Antibody variants against Cofilin-1B

The target is Dictyostelium discoideum Cofilin-1B: MSSGIALAPNCVSTFNDLKLGRKYGGIIYRISDDSKEIIVDSTLPAGCSFDEFTKCLPENECRYVVLDYQYKEEGAQKSKICFVAWCPDTANIKKKMMATSSKDSLRKACVGIQVEIQGTDASEVKDSCFYEKCTKI

The starting Fv, numbered sequentially along each chain: VH: QVQLVQSGAEVKKPGASVKVSCKASGYSIDDDFAHWVRQAPGQGLEWMGYIIPFLDEAKYNEKFRGKATMTSDTSASTAYMELSSLRSDDTAVYYCARSDVLGRHLDYWGQGTTVTVSS VL: DIVMTQSPSTLSASVGDRVTITCKASQDILDNLAWYQQKPGKAPKLLISDADTLQSGVPSRFSGSGSGTEFTLTISSLQPDDFATYFCQQGLDFPWTFGQGTKLEIK

Co-folded model of the target and the binder:
């Protein structure tokens, strides 16, 4: 990161715990209160429901999420690692600009992302949105 | 409606500089990213970089680092791109374009500004 | 940088024809692909974002498909207004890059 917001030391290790260790079903990231780092805000347990994920998305604040999305396709259980950029229209404009300009640094550090979802309201982060993107291959 | 209007054509000599303006209407430039794209005569499109007017921060395609400087004036609703040390191979049409904050594409474009560099 | 390669470079077709333009990425870009139309002396116009999302005001005869490294733009029945140059663009990583263009000409 040549300027702006850095990744906190545990951002990548927590992602690898999800991807390689299957320790988590999701990871919620945010920009720190001092605007200097992207930090792990919270985690979702392995096997978490989609509803548990959506309840972690604040109405007025930006988050990034790595979600191990579970779905069925043609009778088979499948999963894909999704990167979600949550920037609601009601978020503080400075925070929104900082989050959107910094998202690619986290996404690139999370090697193995298979699907990207971008949301500004609840209709853009529905289960069907993830399913459609995951099944397009 | 959303509109981007660029400054008029420029003819320059090698070694000069030029500053192209891009005035936005129908939205606040503080809400989005302003991009610059060039097209040399008979050629394709090259992304040059963007500025985030609200943060006064720019990101450059490495090819244009040191050649292009992107700035903005929020009170004038205008983005600018300055090209320095002009050479004949800087002759091109320069477009400004908008992406919304999460977009990975350019949804509105200015009409283009032709910059001609000739000795 | 991610290289975007379009084919064909030039396509001759008649009004009413169905045409397909392809775009290949040098690496997996998921669905981060846009298609633009450019007429001589004019700025590009966004047609399709996210590989298959048709933009407001764009005729339904245009469609996009694909993911990963291979993408297509299809025009189901050419109209006189569709003769132009078409560009694909990846938006996954900076620098954003465009294909070299496909010129669609009247036969």
């Amino acid at each position: 990161m040549s300027s702006g917001i850095a990744l906190a030391p545990n951002c990548v290790s927590t992602f690898n715990d999800l991807k390689l260790g299957r320790k988590y079903g999701g990871i919620i990231y945010r920009i720190s209160d001092d605007s200097k780092e992207i930090i792990v805000d919270s985690t979702l347990p392995a096997g978490c429901s989609f509803d548990e994920f959506t309840k972690c998305l604040p109405e007025n604040e930006c988050r990034y999420v790595v979600l191990d999305y579970q779905y069925k396709e043609e009778g088979a259980q499948k999963s894909k690692i999704c990167f979600v950029a949550w920037c609601p229209d009601t978020a503080n404009i400075k925070k929104k600009m900082m989050a959107t300009s910094s998202k690619d640094s986290l996404r690139k550090a999370c090697v193995g992302i298979q699907v990207e979802i971008q949301g500004t309201d609840a209709s853009e982060v529905k289960d069907s949105c993830f399913y459609e993107k995951c099944t397009k291959i | 409606q959303v509109q981007l209007v660029q400054s008029g054509a420029e003819v320059k000599k090698p070694g000069a500089s030029v500053k192209v303006s891009c005035k936005a209407s129908g939205y606040s430039i503080d809400d989005d990213f302003a991009h610059w794209v060039r097209q040399a005569p008979g050629q394709g499109l090259e992304w040059m970089g963007y500025i985030i007017p609200f943060l006064d921060e720019a990101k450059y395609n490495e090819k244009f680092r040191g050649k292009a400087t992107m700035t903005s004036d929020t009170s004038a609703s205008t983005a600018y791109m300055e090209l320095s040390s002009l050479r004949s191979d800087d002759t091109a049409v320069y477009y400004c374009a908008r992406s919304d904050v999460l977009g990975r594409h350019l949804d509105y474009w200015g009409q283009g500004t032709t910059v001609t560099v000739s000795s | 940088d991610i290289v975007m390669t379009q084919s064909p470079s030039t396509l001759s077709a008649s009004v009413g024809d169905r045409v397909t333009i392809t775009c290949k990425a040098s690496q997996d870009i998921l669905d981060n692909l846009a298609w633009y139309q450019q007429k001589p002396g004019k700025a590009p116009k966004l047609l399709i974002s996210d590989a298959d999302t048709l933009q407001s005001g764009v005729p339904s005869r245009f469609s996009g498909s694909g993911s990963g490294t291979e993408f297509t733009l299809t025009i189901s029945s050419l109209q006189p207004d569709d003769f132009a140059t078409y560009f694909c663009q990846q938006g996954l990583d900076f620098p954003w890059t465009f294909g070299q263009g496909t010129k669609l000409e009247i036969k």

All structures and binding outcomes here are computed predictions, and none has been checked by experiment.

1. Heavy D31I/V101F/H105Y with light L30Y is predicted to bind much more weakly than the start, which remains the incumbent. Heavy F101 adds contacts with target C87 and K96, and light Y30 hydrogen-bonds to the backbone of target I113, but heavy I31 and Y105 find no steady partner. Meanwhile, heavy F33, F54 and L55 each lose a contact along the target's M97 to S101 stretch. That loosening may explain the drop, though no single mutation can be blamed.

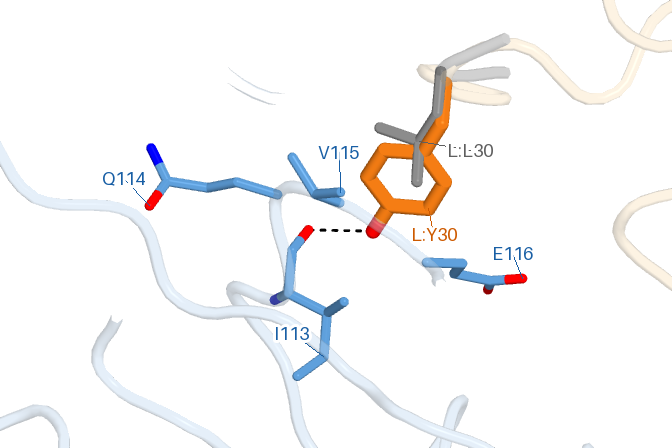
Light L30Y beside target I113, Q114, V115 and E116, with the old side chain gray, the new one orange and target residues blue. Throughout, dashed lines are the polar contacts of just the one model drawn; a bond that most other predictions lack is treated as absent in the text.

2. Heavy D31M leaves predicted binding about the same and is not kept. In CDR-H1, methionine rests against target I93, which the aspartate only grazed. Losses elsewhere, including heavy F54 against target M97, may cancel the gain.

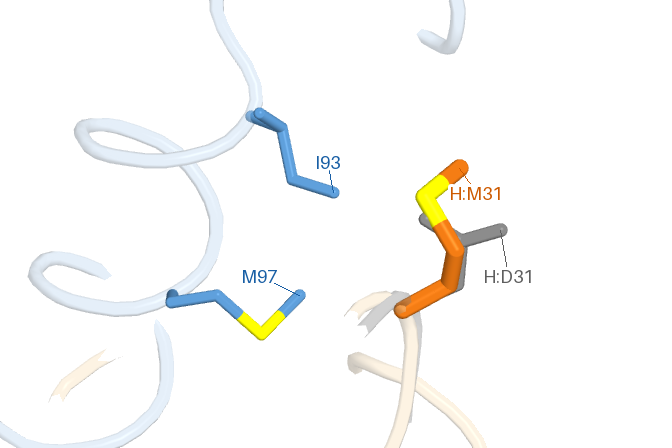
Heavy D31M near target I93 and M97.

3. Heavy V101F alone is predicted to bind more tightly and becomes the incumbent. This CDR-H3 valine touched target M97 and T100. The ring keeps both and reaches target C87, K96 and T120, while its backbone hydrogen-bonds to target T100. Covering more of this patch with nonpolar surface is the likely benefit.

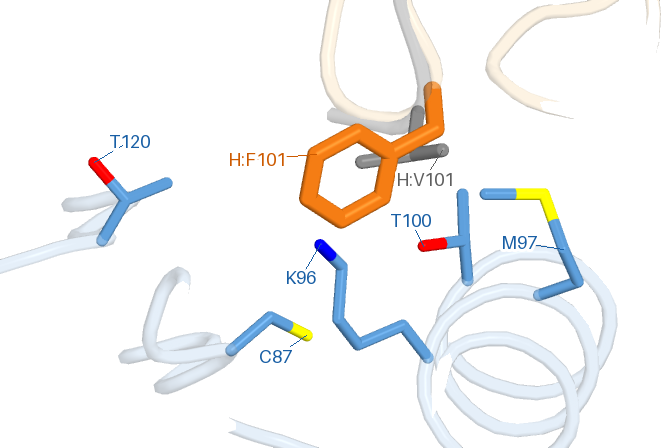
Heavy V101F among target C87, K96, M97, T100 and T120.

4. Heavy L102M is computed to be neutral, so leucine stays. Methionine preserves the backbone hydrogen bonds to target K103 and Q118 and adds target A85 to the packing around C87. Heavy F33, I52 and L55 each give up a contact, perhaps offsetting this.

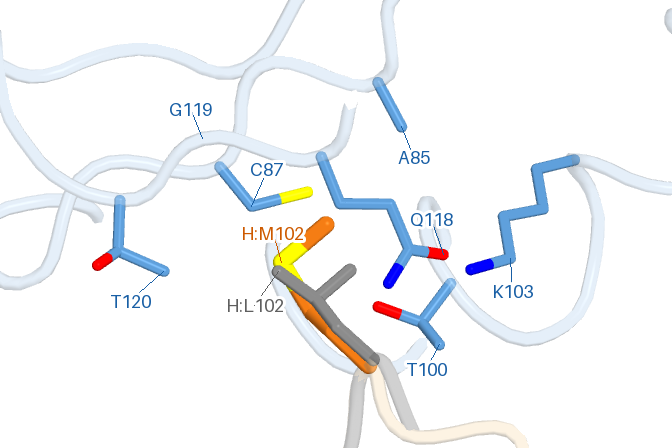
Heavy L102M with target A85, C87, K103 and Q118.

5. Light L30Y/D31Q/N32K/L92R is a far poorer predicted binder and is dropped. The complex cannot be modelled reliably, so its new contacts are unknown. Light D31 had formed a salt bridge with target K133, and light L92 had lain against target R107. Removing an acid and adding positive charge near these basic residues could be costly, but that is only an inference from the old interface.

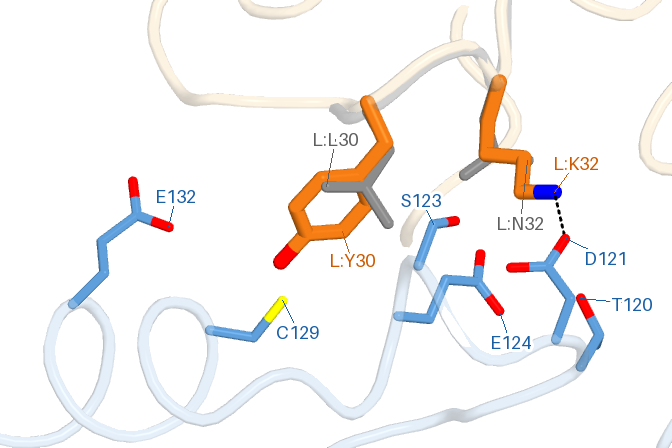
Light L30Y and N32K, with the old binder laid onto the new pose, near target T120, D121, E124 and E132.

6. Heavy D31I/F33Y/L102M with light N32K is expected to bind about as well as the incumbent, which stays. Heavy I31 now sits against target I93 and M97, heavy Y33 hydrogen-bonds to target T100, heavy M102 reaches target A85 and G119, and light K32 engages target E116. Against that, heavy F54, heavy L55 and light L30 lose some packing, so gains and losses may balance.

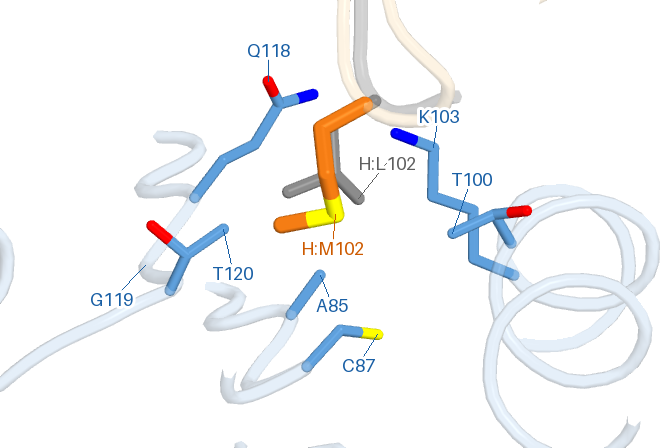
Heavy L102M beside target A85, C87, T100, Q118 and G119.

7. Light N32K by itself is predicted to stabilize the complex and is carried forward. Where the CDR-L1 asparagine hardly reached target E116, lysine lies against it and hydrogen-bonds to its backbone. A positive side chain plausibly suits this acidic spot. The lysine also comes close to target K133, but a new salt bridge from light D50 to that residue may ease the repulsion.

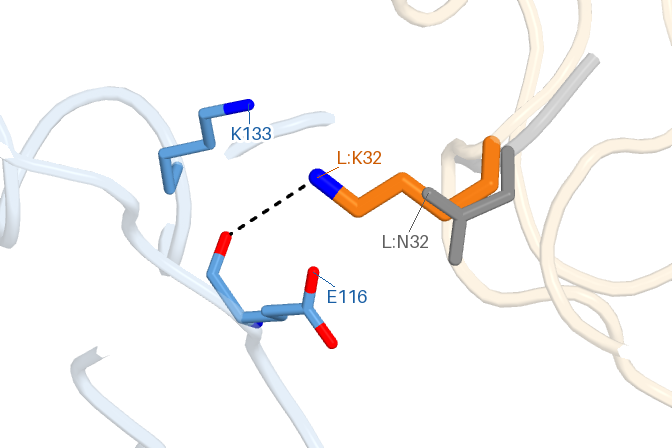
Light N32K with target E116 and K133.

8. Heavy F54I/F101V/G103K/R104D is a better predicted binder and takes over as the incumbent. Heavy R104 had paired with target D104 and E116 while sitting near the positive target residues K103 and R107. Heavy D104 instead forms a salt bridge with target K103 and a hydrogen bond with target Q118, though it lies near the like charge of target E116. Heavy I54 keeps the ring's partners, heavy V101 loses target T100 and T120, and heavy K103 only brushes the target. The charge reversal is a plausible source of the gain, but this design does not isolate it.

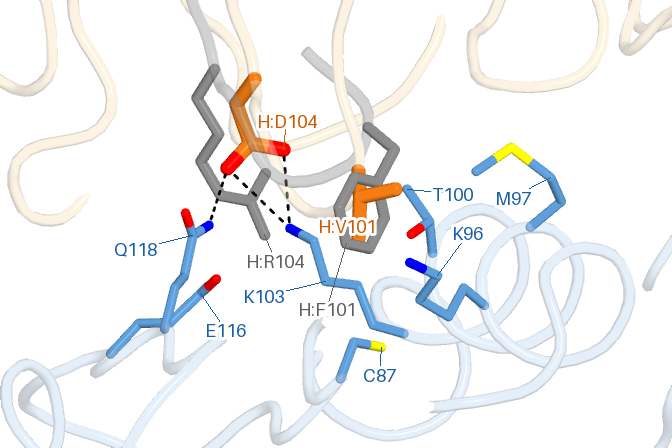
Heavy F101V and R104D with target C87, K96, M97, K103, E116 and Q118.

9. Heavy V101N is computed to be unfavorable, and valine is retained. Asparagine gains a hydrogen bond to target T100 and still touches M97, but lets go of target C87 and K96. A polar amide seems a poor substitute for hydrophobic packing here.

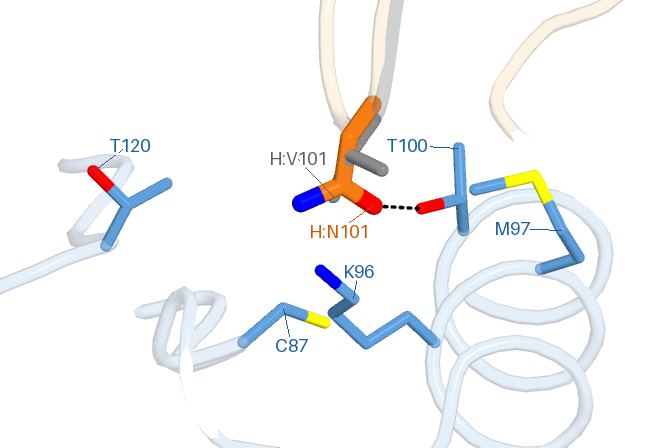
Heavy V101N near target C87, K96, M97 and T100.

10. Heavy F33Q/I52Y/V101I with light L92D is expected to be a weaker binder and is set aside. Heavy F33 had covered target M97, T100 and S101. Glutamine largely withdraws, although heavy Y52 now spans those residues, and heavy I101 misses target C87. Light D92 forms salt bridges with target R107 and K108, while light D93 loses its own to K108. The missing ring at heavy 33 is one possible cause among several.

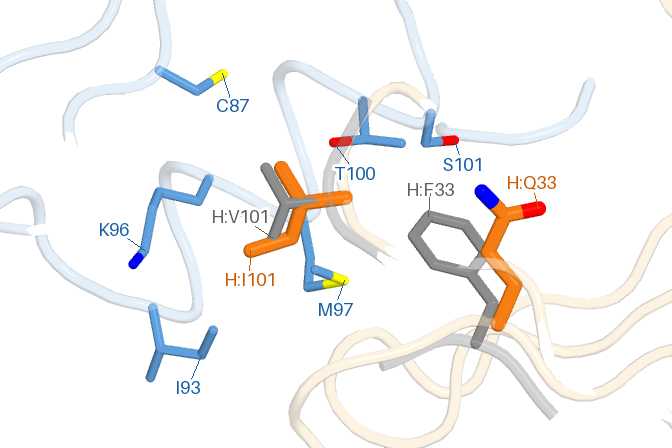
Heavy V101I and F33Q with target C87, K96, M97, T100 and S101.

11. Heavy D100T makes no real difference to predicted binding, so the incumbent stands. Both side chains merely skim target T100, which suggests that this CDR-H3 position contributes little directly.

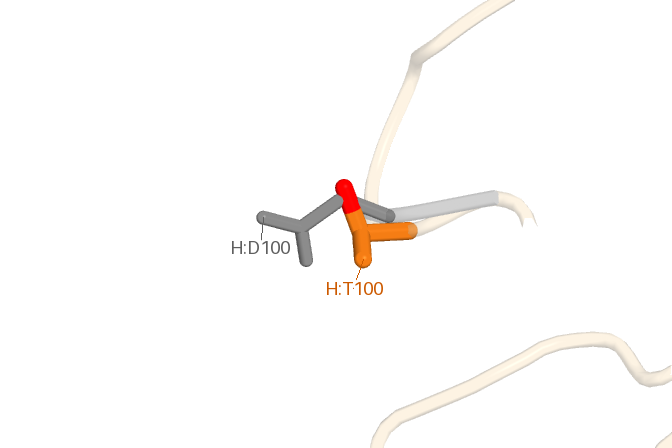
Heavy D100T, with no target residue close enough to draw.

12. Heavy I54F/L102M/D104R with light T53N is predicted to destabilize the complex severely and is discarded. Heavy R104 regains its salt bridges with target D104 and E116, but again faces target K103 and R107. Heavy F33 also loses its packing on the helix. Heavy F54 keeps the same partners, heavy M102 keeps similar ones, and light N53 scarcely meets target K136. Repulsion at heavy 104 and the lost helix contacts are therefore the likelier causes.

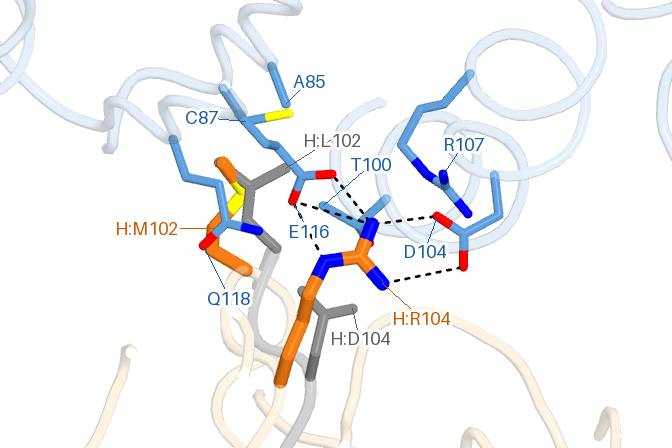
Heavy L102M and D104R with target A85, C87, D104, R107, E116 and Q118.

13. With heavy D31L, predicted affinity is essentially unchanged, and the mutation is not adopted. Leucine makes firmer contact with target I93 than aspartate does, but as with methionine in design 2, that brings no net benefit.

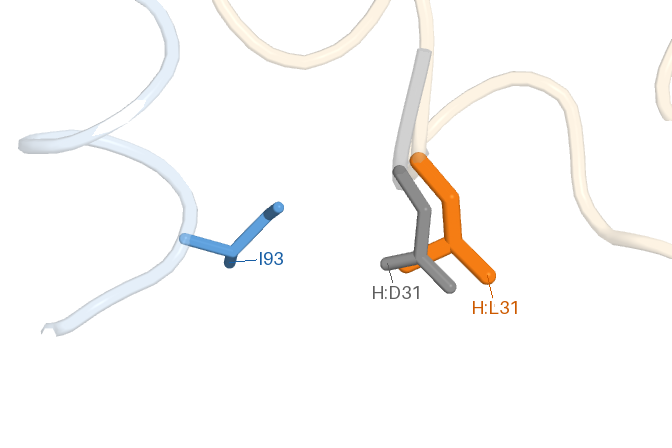
Heavy D31L next to target I93.

14. Heavy L102M/D104N with light T53N/Q55E is predicted to bind far more weakly, leaving the incumbent in place. Heavy N104 loses both the salt bridge to target K103 and the hydrogen bond to target Q118. Heavy V101 also slips off target C87 and K96, and light K32 loses its salt bridge with target E116. Neither light mutation makes a steady contact. Since asparagine is close to aspartate in size, the result suggests that the charge matters, although the other mutations may contribute.

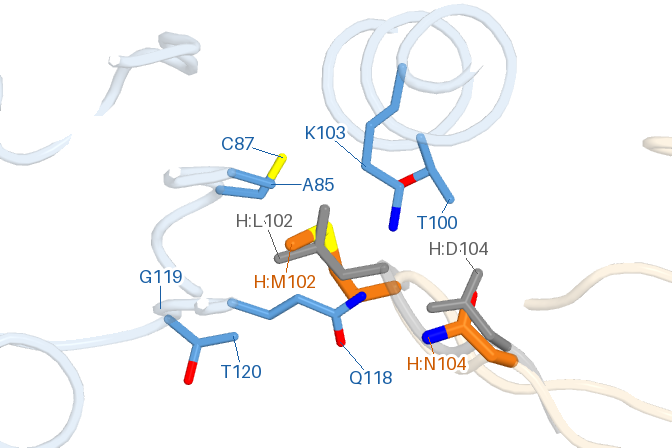
Heavy L102M and D104N near target A85, C87, K103 and Q118.

15. Light D52Q comes out about level with the incumbent in predicted binding and is not kept. In CDR-L2, a salt bridge with target K136 gives way to simple packing, so this charge pair appears dispensable.

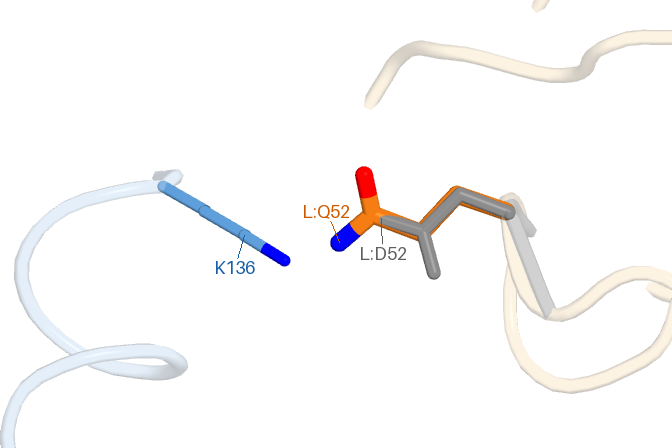
Light D52Q beside target K136.

16. Heavy V101I is computed to be neutral, and valine stays. Isoleucine touches the same target residues, C87, K96 and M97, consistent with a patch that accepts either branched hydrophobic side chain.

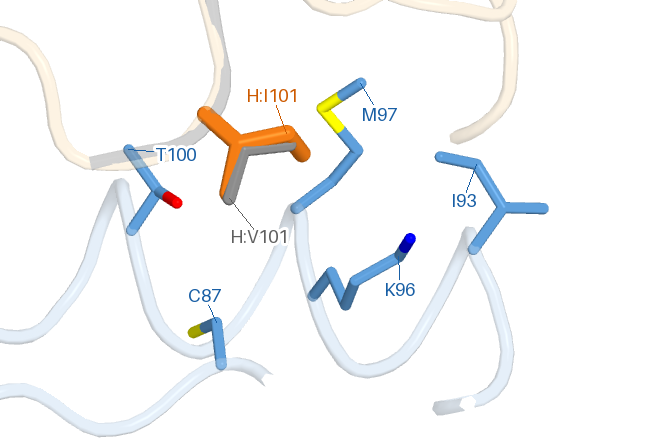
Heavy V101I among target C87, K96 and M97.

The best overall is design 8, which is predicted to bind far more tightly than the start and has a confidently modelled interface. It carries heavy F54I/G103K/R104D and light N32K, with heavy 101 back at its original valine.

Its sequence: VH: QVQLVQSGAEVKKPGASVKVSCKASGYSIDDDFAHWVRQAPGQGLEWMGYIIPILDEAKYNEKFRGKATMTSDTSASTAYMELSSLRSDDTAVYYCARSDVLKDHLDYWGQGTTVTVSS VL: DIVMTQSPSTLSASVGDRVTITCKASQDILDKLAWYQQKPGKAPKLLISDADTLQSGVPSRFSGSGSGTEFTLTISSLQPDDFATYFCQQGLDFPWTFGQGTKLEIK

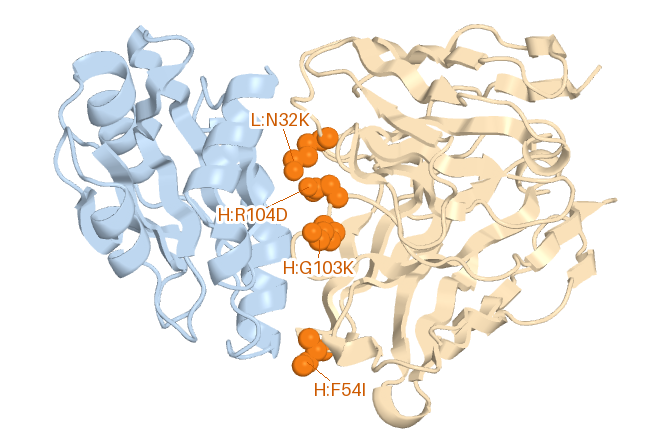
The whole final complex, with the target pale blue, the binder pale orange and side chains that differ from the start as orange spheres.

Against this target, the predictions favor hydrophobic packing with well-placed charges beside it. Heavy F33, I52, I54 and L55 cover the target helix from I93 to S101, centered on M97. Heavy 101 does best with a nonpolar side chain that reaches target C87 and K96: phenylalanine beats valine in the starting background, while valine and isoleucine are equivalent in the final one. Heavy 102 accepts leucine or methionine, with its backbone hydrogen-bonded to target Q118.

Among the charges, the predictions favor lysine at light 32 against target E116, a gain seen with that mutation alone. They also favor aspartate at heavy 104 against target K103 and Q118, though that evidence comes only from combined mutations. Light D31 and D93 pair with target K133 and K108, respectively, but neither is tested on its own.

The predictions argue against asparagine at heavy 101 and, less directly, against losing the acid at heavy 104, losing the ring at heavy 33, or making several light-chain contact positions more positive at once. The single mutations at heavy 31, heavy 100 and light 52 offer no predicted gain.